# Designing a minibinder against a Planctomycetia polymer-forming cytoskeletal protein

The target is a polymer-forming cytoskeletal family protein from Planctomycetia, possibly a single domain of it.

Target sequence: MNQILASSLIFFGMMAGGVSAAADITIRKSGALAWTVDEKGAIRERGKKVGSIDSNGKVRKNGALIGEIESGGTIRRSGSKIGSVESGGKVRKQGRLIGEVNSGGTIRQSGRSWGSSSNCCDDQGRRKVVAVIVFFGGFFN

Starting binder sequence: SDEDRVEHMNPRLVAAFRRLRRAGASDEEILREMLRVHREFLREQGIPISDANAERYVAEDFAVLDRLWPLIQ

Structure prediction before any mutation:
């Protein structure tokens, strides 16, 4: 039991974890922090895990598959297409352009500011943001 | 990873797989029970799903659990 070694491990471990771990994707709705998505795909709403999105774009709510965001941008609820997200971040509901998540993380709906996201917004990160706002945020309502 | 996917799965679905696999149930029996659990959970949440899509979603989860069976027994 060597306290000096434990202290050294803490310093190195924190340094490595802090540098290599991307910060969670954060999503604000109307200025308030609403969701986070961590590196393993857990979706939290105000700190409580409410679902997940995996690397294949499968979306779970409380553990049950409820939909997906395909790599080509198709959005499916219960297996049926309900919209799409384009590589540039434009979001369509049943083919109609209704919103956008831009490369800076700004989220617009029907031409108005809806919210914002941080630590996202390459195409993969934008798909995760769109999954959250569509499946948990009511973006298509 | 497959392990991350199982971590995110409905615990009732995972438990049904493990219980029936330990009991020697056939794949068909396991899939049938997993389908029942999945549909009940979606019904509890008010989420409609067709029979065909529910079967496809369950088959995806079954495939992951089956691959990991040596590790999750």

Every structure and binding outcome here comes from computation rather than experiment.

## Helices 1 and 3

The first mutant, R5E+H38Y, is predicted to bind far more tightly than the starting design. In binder helix 1, Arg5 forms a salt bridge with target Asp54, whereas Glu5 has no steady partner in this model. In helix 3, His38 rests against target Ala64 and Leu65; Tyr38 keeps the Ala64 contact and hydrogen-bonds to the Leu65 backbone. Binder Asn10 also gains a hydrogen bond to the backbone of target Asn62. The tyrosine's longer reach may help, but neither replacement can be credited alone. Both enter the baseline, the best design so far.

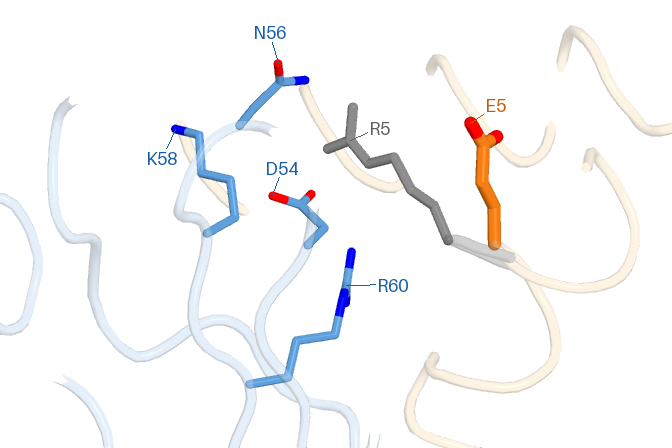
R5E near target Asp54, Lys58 and Arg60, with the old side chain gray, the new one orange and target residues blue. The close-ups each come from a single predicted structure, whose polar contacts are dashed; only those that persist from model to model count as bonds in the text.

## Helix 4 and the preceding loop

Y57N+D61E, both in helix 4, ranks far lower than the baseline. Binder Tyr57 lies against target Leu65, Ile66, Glu68 and Ser78 and hydrogen-bonds to Glu68 and the Gly79 backbone, while binder Asp61 pairs with target Arg60. The mutant cannot be placed reliably on the target. Losing the broad ring is a plausible cause, though two residues change at once.

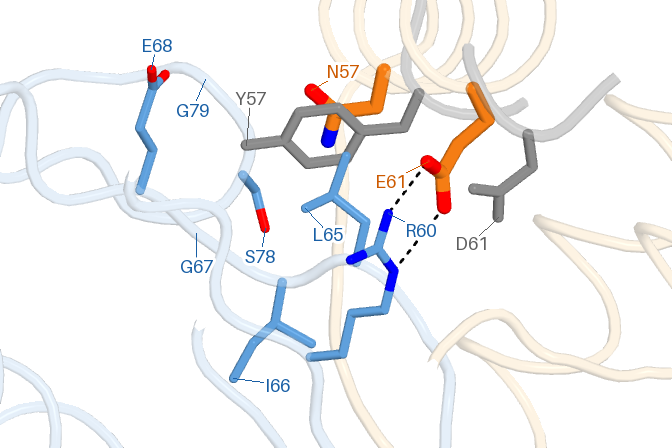
Y57N+D61E beside target Arg60, Leu65, Ile66, Glu68 and Ser78.

I49V, in the loop before helix 4, is predicted to impair binding severely. Binder Ile49 touches target Ser78, and with valine the binding mode becomes uncertain. The missing methylene may support the loop, but this contact alone hardly explains so large an effect.

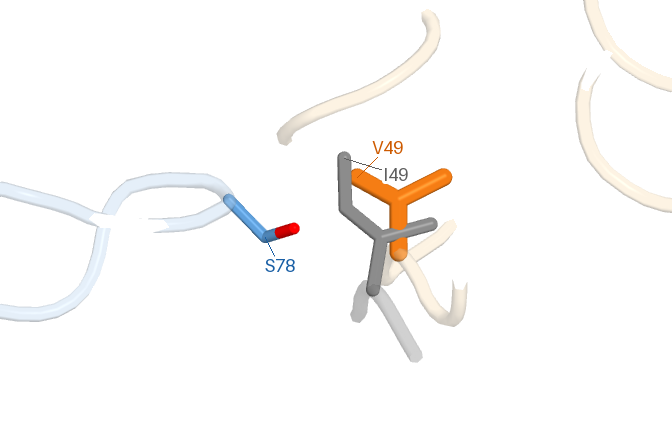
I49V next to target Ser78.

With D61E+W69R, again in helix 4, the modelled interaction gets weaker. Glu61 preserves the salt bridge to target Arg60 and adds contact with Leu65, while neither Trp69 nor Arg69 steadily touches the target. Elsewhere, binder Asn10 loses its bond to the Asn62 backbone and binder Tyr38 leaves Ala64. Either replacement could be responsible for these disturbances.

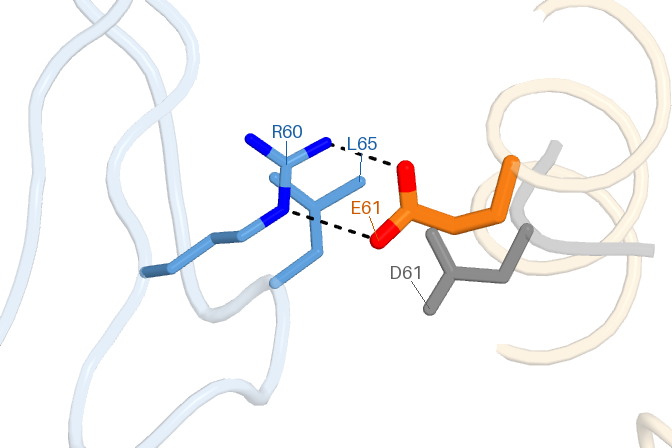
D61E with target Arg60 and Leu65.

## Helix 3 and the loop after helix 1

E44R, in helix 3, is predicted to be advantageous and joins the baseline. Neither Glu44 nor Arg44 makes a lasting contact with the target, so the contacts do not explain the gain. The charge reversal might act within the binder itself.

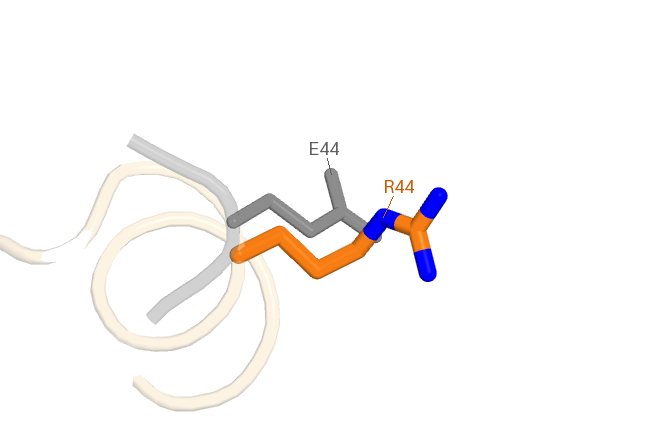
E44R, with no target residue close enough to be drawn.

N10Y, in the loop after helix 1, is predicted to bind more weakly. Like Asn10, Tyr10 sits against target Gly63 and shares a backbone-to-backbone hydrogen bond with it, but the bond to the Asn62 backbone disappears. A bulky ring may fit poorly beside this target loop.

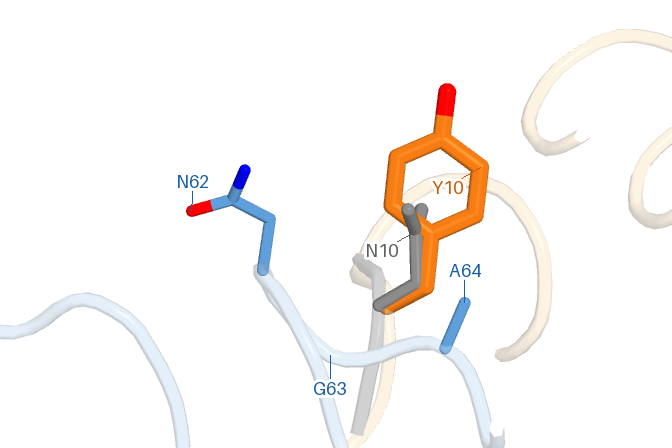
N10Y alongside target Asn62, Gly63 and Ala64.

## Helix 4 and the target's strands

The helix 4 mutant Y57L+E60D ranks far lower. Leu57 still reaches target Leu65 and Ser78, but gives up the tyrosine's contacts with Ile66 and Glu68 and both hydrogen bonds. Asp60 only grazes target Lys58, the salt-bridge partner of Glu60, and binder Arg56 loses a salt bridge to Glu68. New links from binder Glu5 to Lys58 and binder Asn53 to target Ser80 evidently do not compensate.

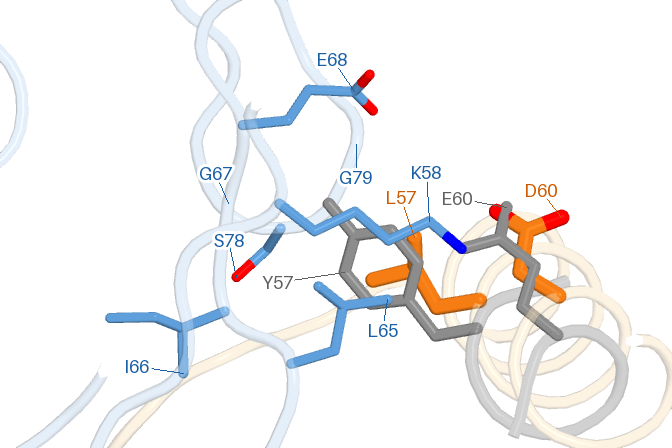
Y57L+E60D facing target Lys58, Leu65, Ile66, Glu68 and Ser78.

Y57L alone is also predicted to be very damaging. Leucine again retains only target Leu65 and Ser78, the binder shifts on the target, and binder Arg56 parts from Glu68. This replacement thus suffices for a large loss. Hydrophobicity is apparently not enough at a site where tyrosine supplies both a flat surface and a hydrogen-bonding tip.

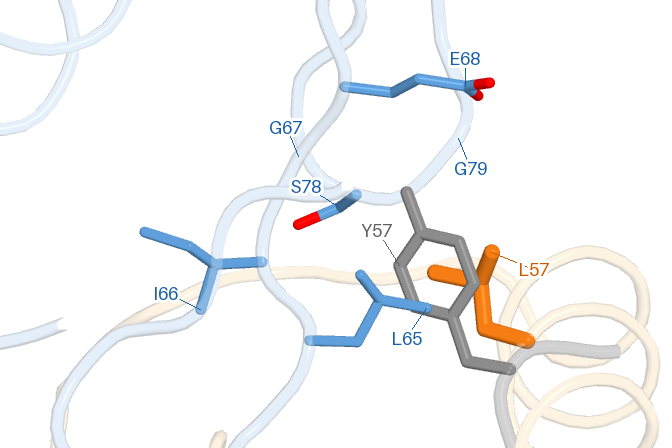
Y57L among target Leu65, Ile66, Glu68, Ser78 and Gly79.

## Helices 1 and 3 around target residues 54 to 65

E5D, in helix 1, is predicted to impair binding. In the current baseline, Glu5 touches target Asp54 despite their like charges and forms a salt bridge with target Arg60. Asp5 stays near Asp54 but loses both the packing and the bridge. The shorter side chain seems to keep the repulsion without reaching the compensating charge.

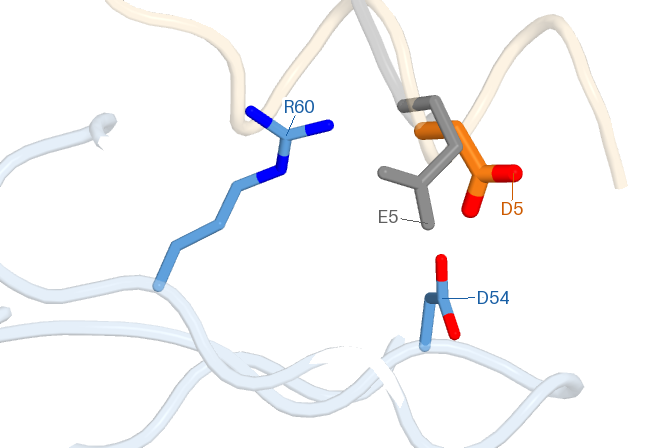
E5D near target Asp54 and Arg60.

Y38P, in helix 3, makes the modelled interaction much weaker. Tyr38 contacts target Ala64 and bonds to the Leu65 backbone, whereas Pro38 holds no steady contact. The salt bridge to target Lys58 also passes from binder Glu60 to Glu5. Proline lacks a backbone amide hydrogen and may distort the helix, so the loss need not reflect the missing tyrosine alone.

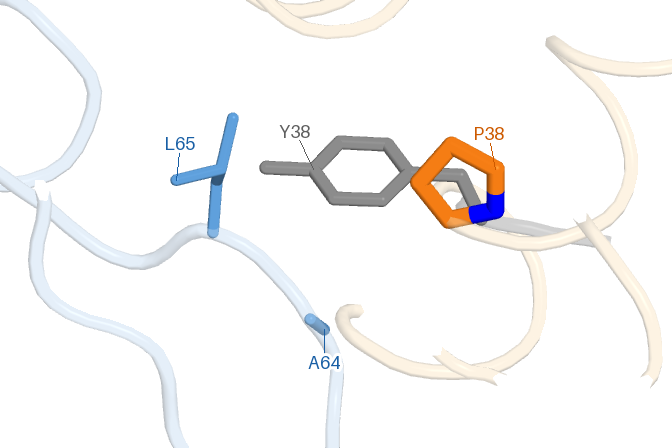
Y38P opposite target Ala64 and Leu65.

F41N, also in helix 3, is predicted to improve binding and is carried into the baseline. Phe41 leans on target Asn62 and Ala64, while Asn41 hydrogen-bonds to the Asn62 backbone. Other binder residues gain contacts: Gln45 bonds to the target Lys61 backbone, Leu42 meets Ile66 and His8 meets Lys49, although Arg56 loses its bridge to Glu68. Removing the ring may let the helix settle against the target.

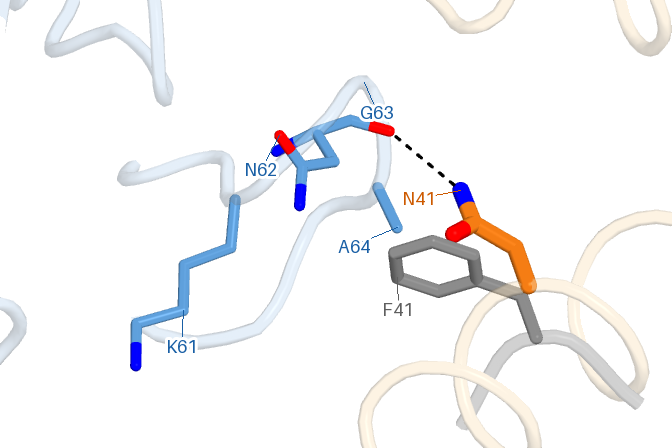
F41N beside target Lys61, Asn62, Gly63 and Ala64.

One helical turn along, Q45V ranks lower. Binder Gln45 lies along target Lys61 and Asn62, hydrogen-bonding to the backbone of the first and to the second as well. Val45 keeps only the packing with Lys61, and the recently gained Leu42 and His8 contacts vanish. A short, branched side chain probably cannot span both target residues.

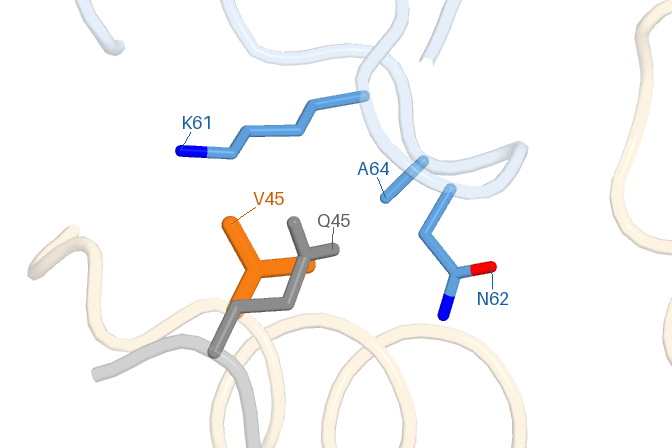
Q45V with target Lys61, Asn62 and Ala64.

## Side chains of helices 3 and 4

Y57T, in helix 4, is predicted to bind far more weakly. The tyrosine's network from target Leu65 to Gly79 gives way to a model with no dependable placement. Threonine has a hydroxyl, but presumably holds it too near the backbone to substitute.

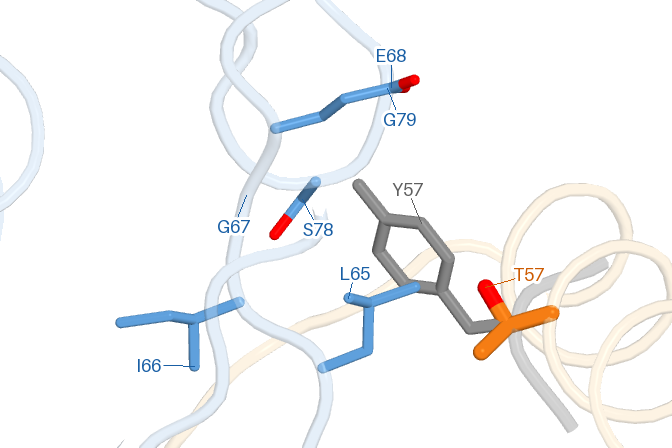
Y57T facing target Leu65, Ile66, Glu68, Ser78 and Gly79.

Q45M, in helix 3, is predicted to be tolerated, ranking about level with the baseline, which keeps glutamine. Met45 lacks the glutamine's hydrogen bonds but still covers target Lys61 and Asn62. Binder Asn41 gains a bond to Asn62, while binder Leu42 leaves Ile66. Taken with valine, this suggests that reach matters more than polarity here.

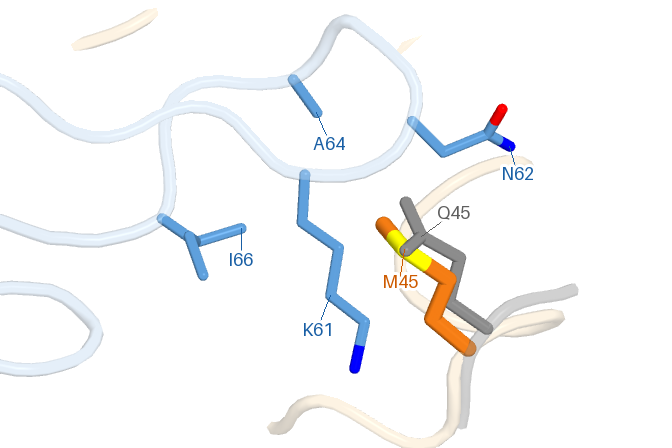
Q45M near target Lys61, Asn62 and Ile66.

E60D on its own leaves predicted binding essentially unchanged and is not adopted. In this helix 4 position, aspartate maintains the salt bridge to target Lys58, and binder Arg56 regains its bridge to Glu68. Either acid appears adequate when Tyr57 is present.

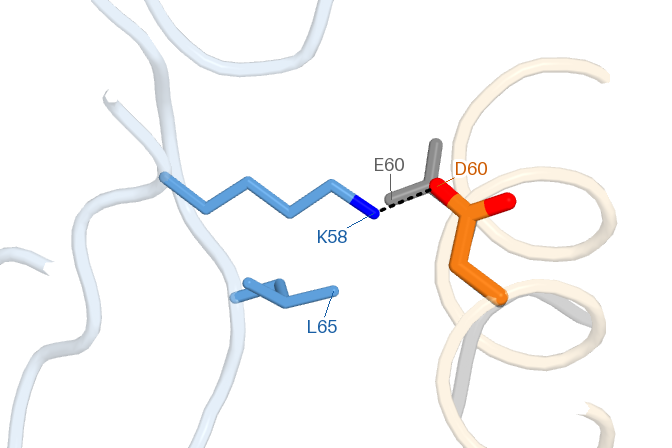
E60D next to target Lys58 and Leu65.

## The loop at target Gly63 and the neighbouring helices

M9S, in the loop after helix 1, is predicted to be damaging. Binder Met9 only brushes target Arg60 and Gly63, whereas Ser9 hydrogen-bonds to Arg60. However, binder Tyr57 loses its packing with target Glu68, and binder Glu60 approaches that like charge. Methionine may help position the binder's helices in a way that the new bond cannot replace.

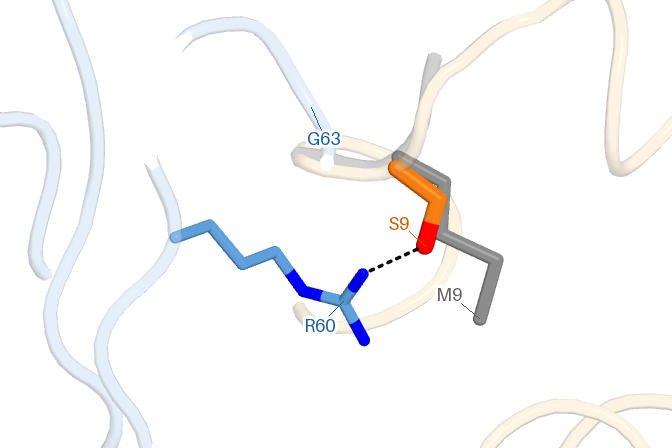
M9S beside target Arg60 and Gly63.

Y57G, in helix 4, ranks far lower. Glycine removes the side chain that engages target Leu65, Ile66, Glu68 and Ser78, and no credible arrangement of the complex emerges. Its flexibility may also loosen the helix.

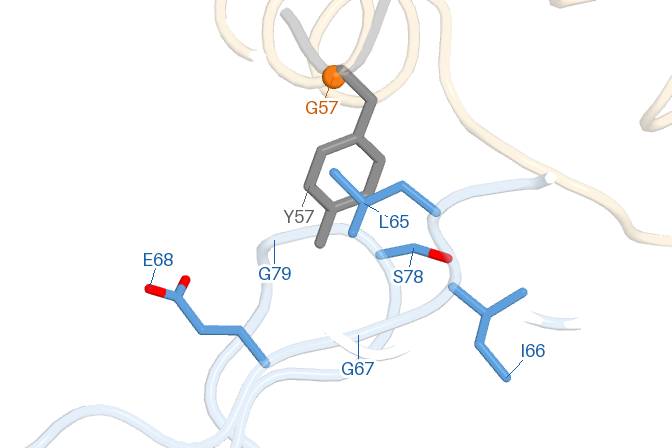
Y57G opposite target Leu65, Ile66, Glu68, Ser78 and Gly79.

With N10S, in the loop after helix 1, the modelled interaction is about as strong as before, and the baseline retains asparagine. Ser10 preserves both the contact and the backbone-to-backbone bond with target Gly63. That bond needs no particular side chain, so the contrast with tyrosine probably reflects size.

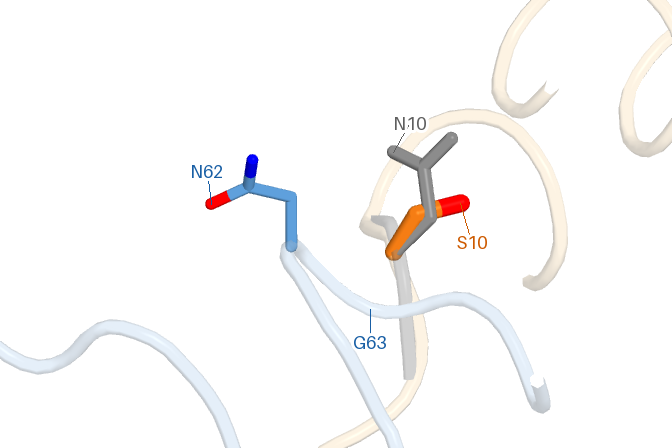
N10S with target Asn62 and Gly63.

N41I, in helix 3, ranks about the same and is not carried forward. Ile41 gives up the bond to the target Asn62 backbone and only skims Ala64. Binder Met9 gains contact with Arg60 and Asn10 bonds to the Asn62 backbone, while Leu42 and Gln45 lose some packing. The Asn41 bond therefore seems dispensable, and the benefit of F41N may come mainly from shedding the ring.

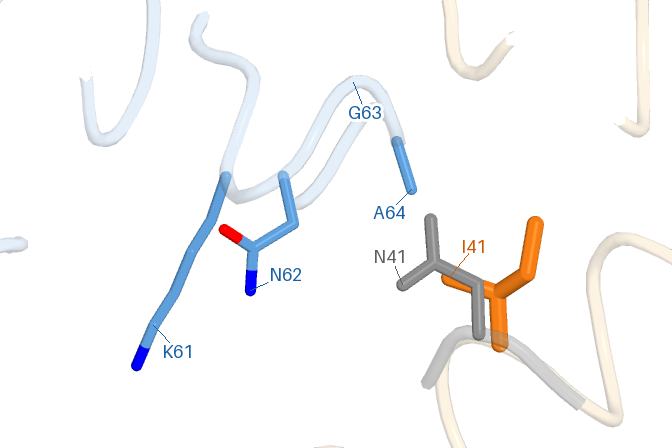
N41I near target Lys61, Asn62, Gly63 and Ala64.

## What the target favors

The best design carries R5E+H38Y+F41N+E44R. It is predicted to bind far more tightly than the starting design, with a confidently modelled interface.

Final binder sequence: SDEDEVEHMNPRLVAAFRRLRRAGASDEEILREMLRVYRENLRRQGIPISDANAERYVAEDFAVLDRLWPLIQ

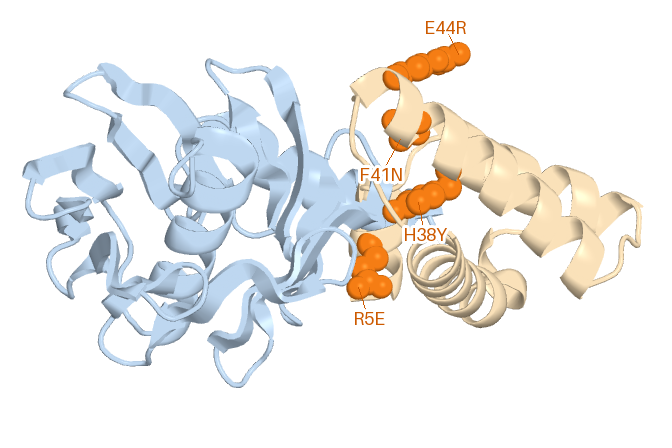
The final complex, with the target pale blue, the binder pale orange and side chains that differ from the start as orange spheres.

The predictions most clearly favor tyrosine at binder position 57, covering target Leu65, Ile66, Glu68 and Ser78 and hydrogen-bonding at its tip. They also favor Ile49 beside target Ser78, and retain Tyr38 against Ala64 and the Leu65 backbone. Along the target's Lys61 to Ala64 stretch, they prefer a long side chain at binder position 45, a medium-sized nonaromatic one at 41, a small polar one at 10 and methionine over serine at 9.

Among the binder's charged residues, the models accept either acid at 60 for target Lys58, keep Asp61 paired with target Arg60, and prefer glutamate to aspartate at 5. Arg44 is favored without a direct contact. Binder His8, against target Lys40, Ala42, Lys49 and Ser52, and binder Pro48 and Asn53, at Ser78, also contribute to the modelled interface, but are untested by replacement.

The predictions argue against smaller residues at binder positions 57 and 49, proline at 38, valine at 45, and aromatic bulk at 10 or 41.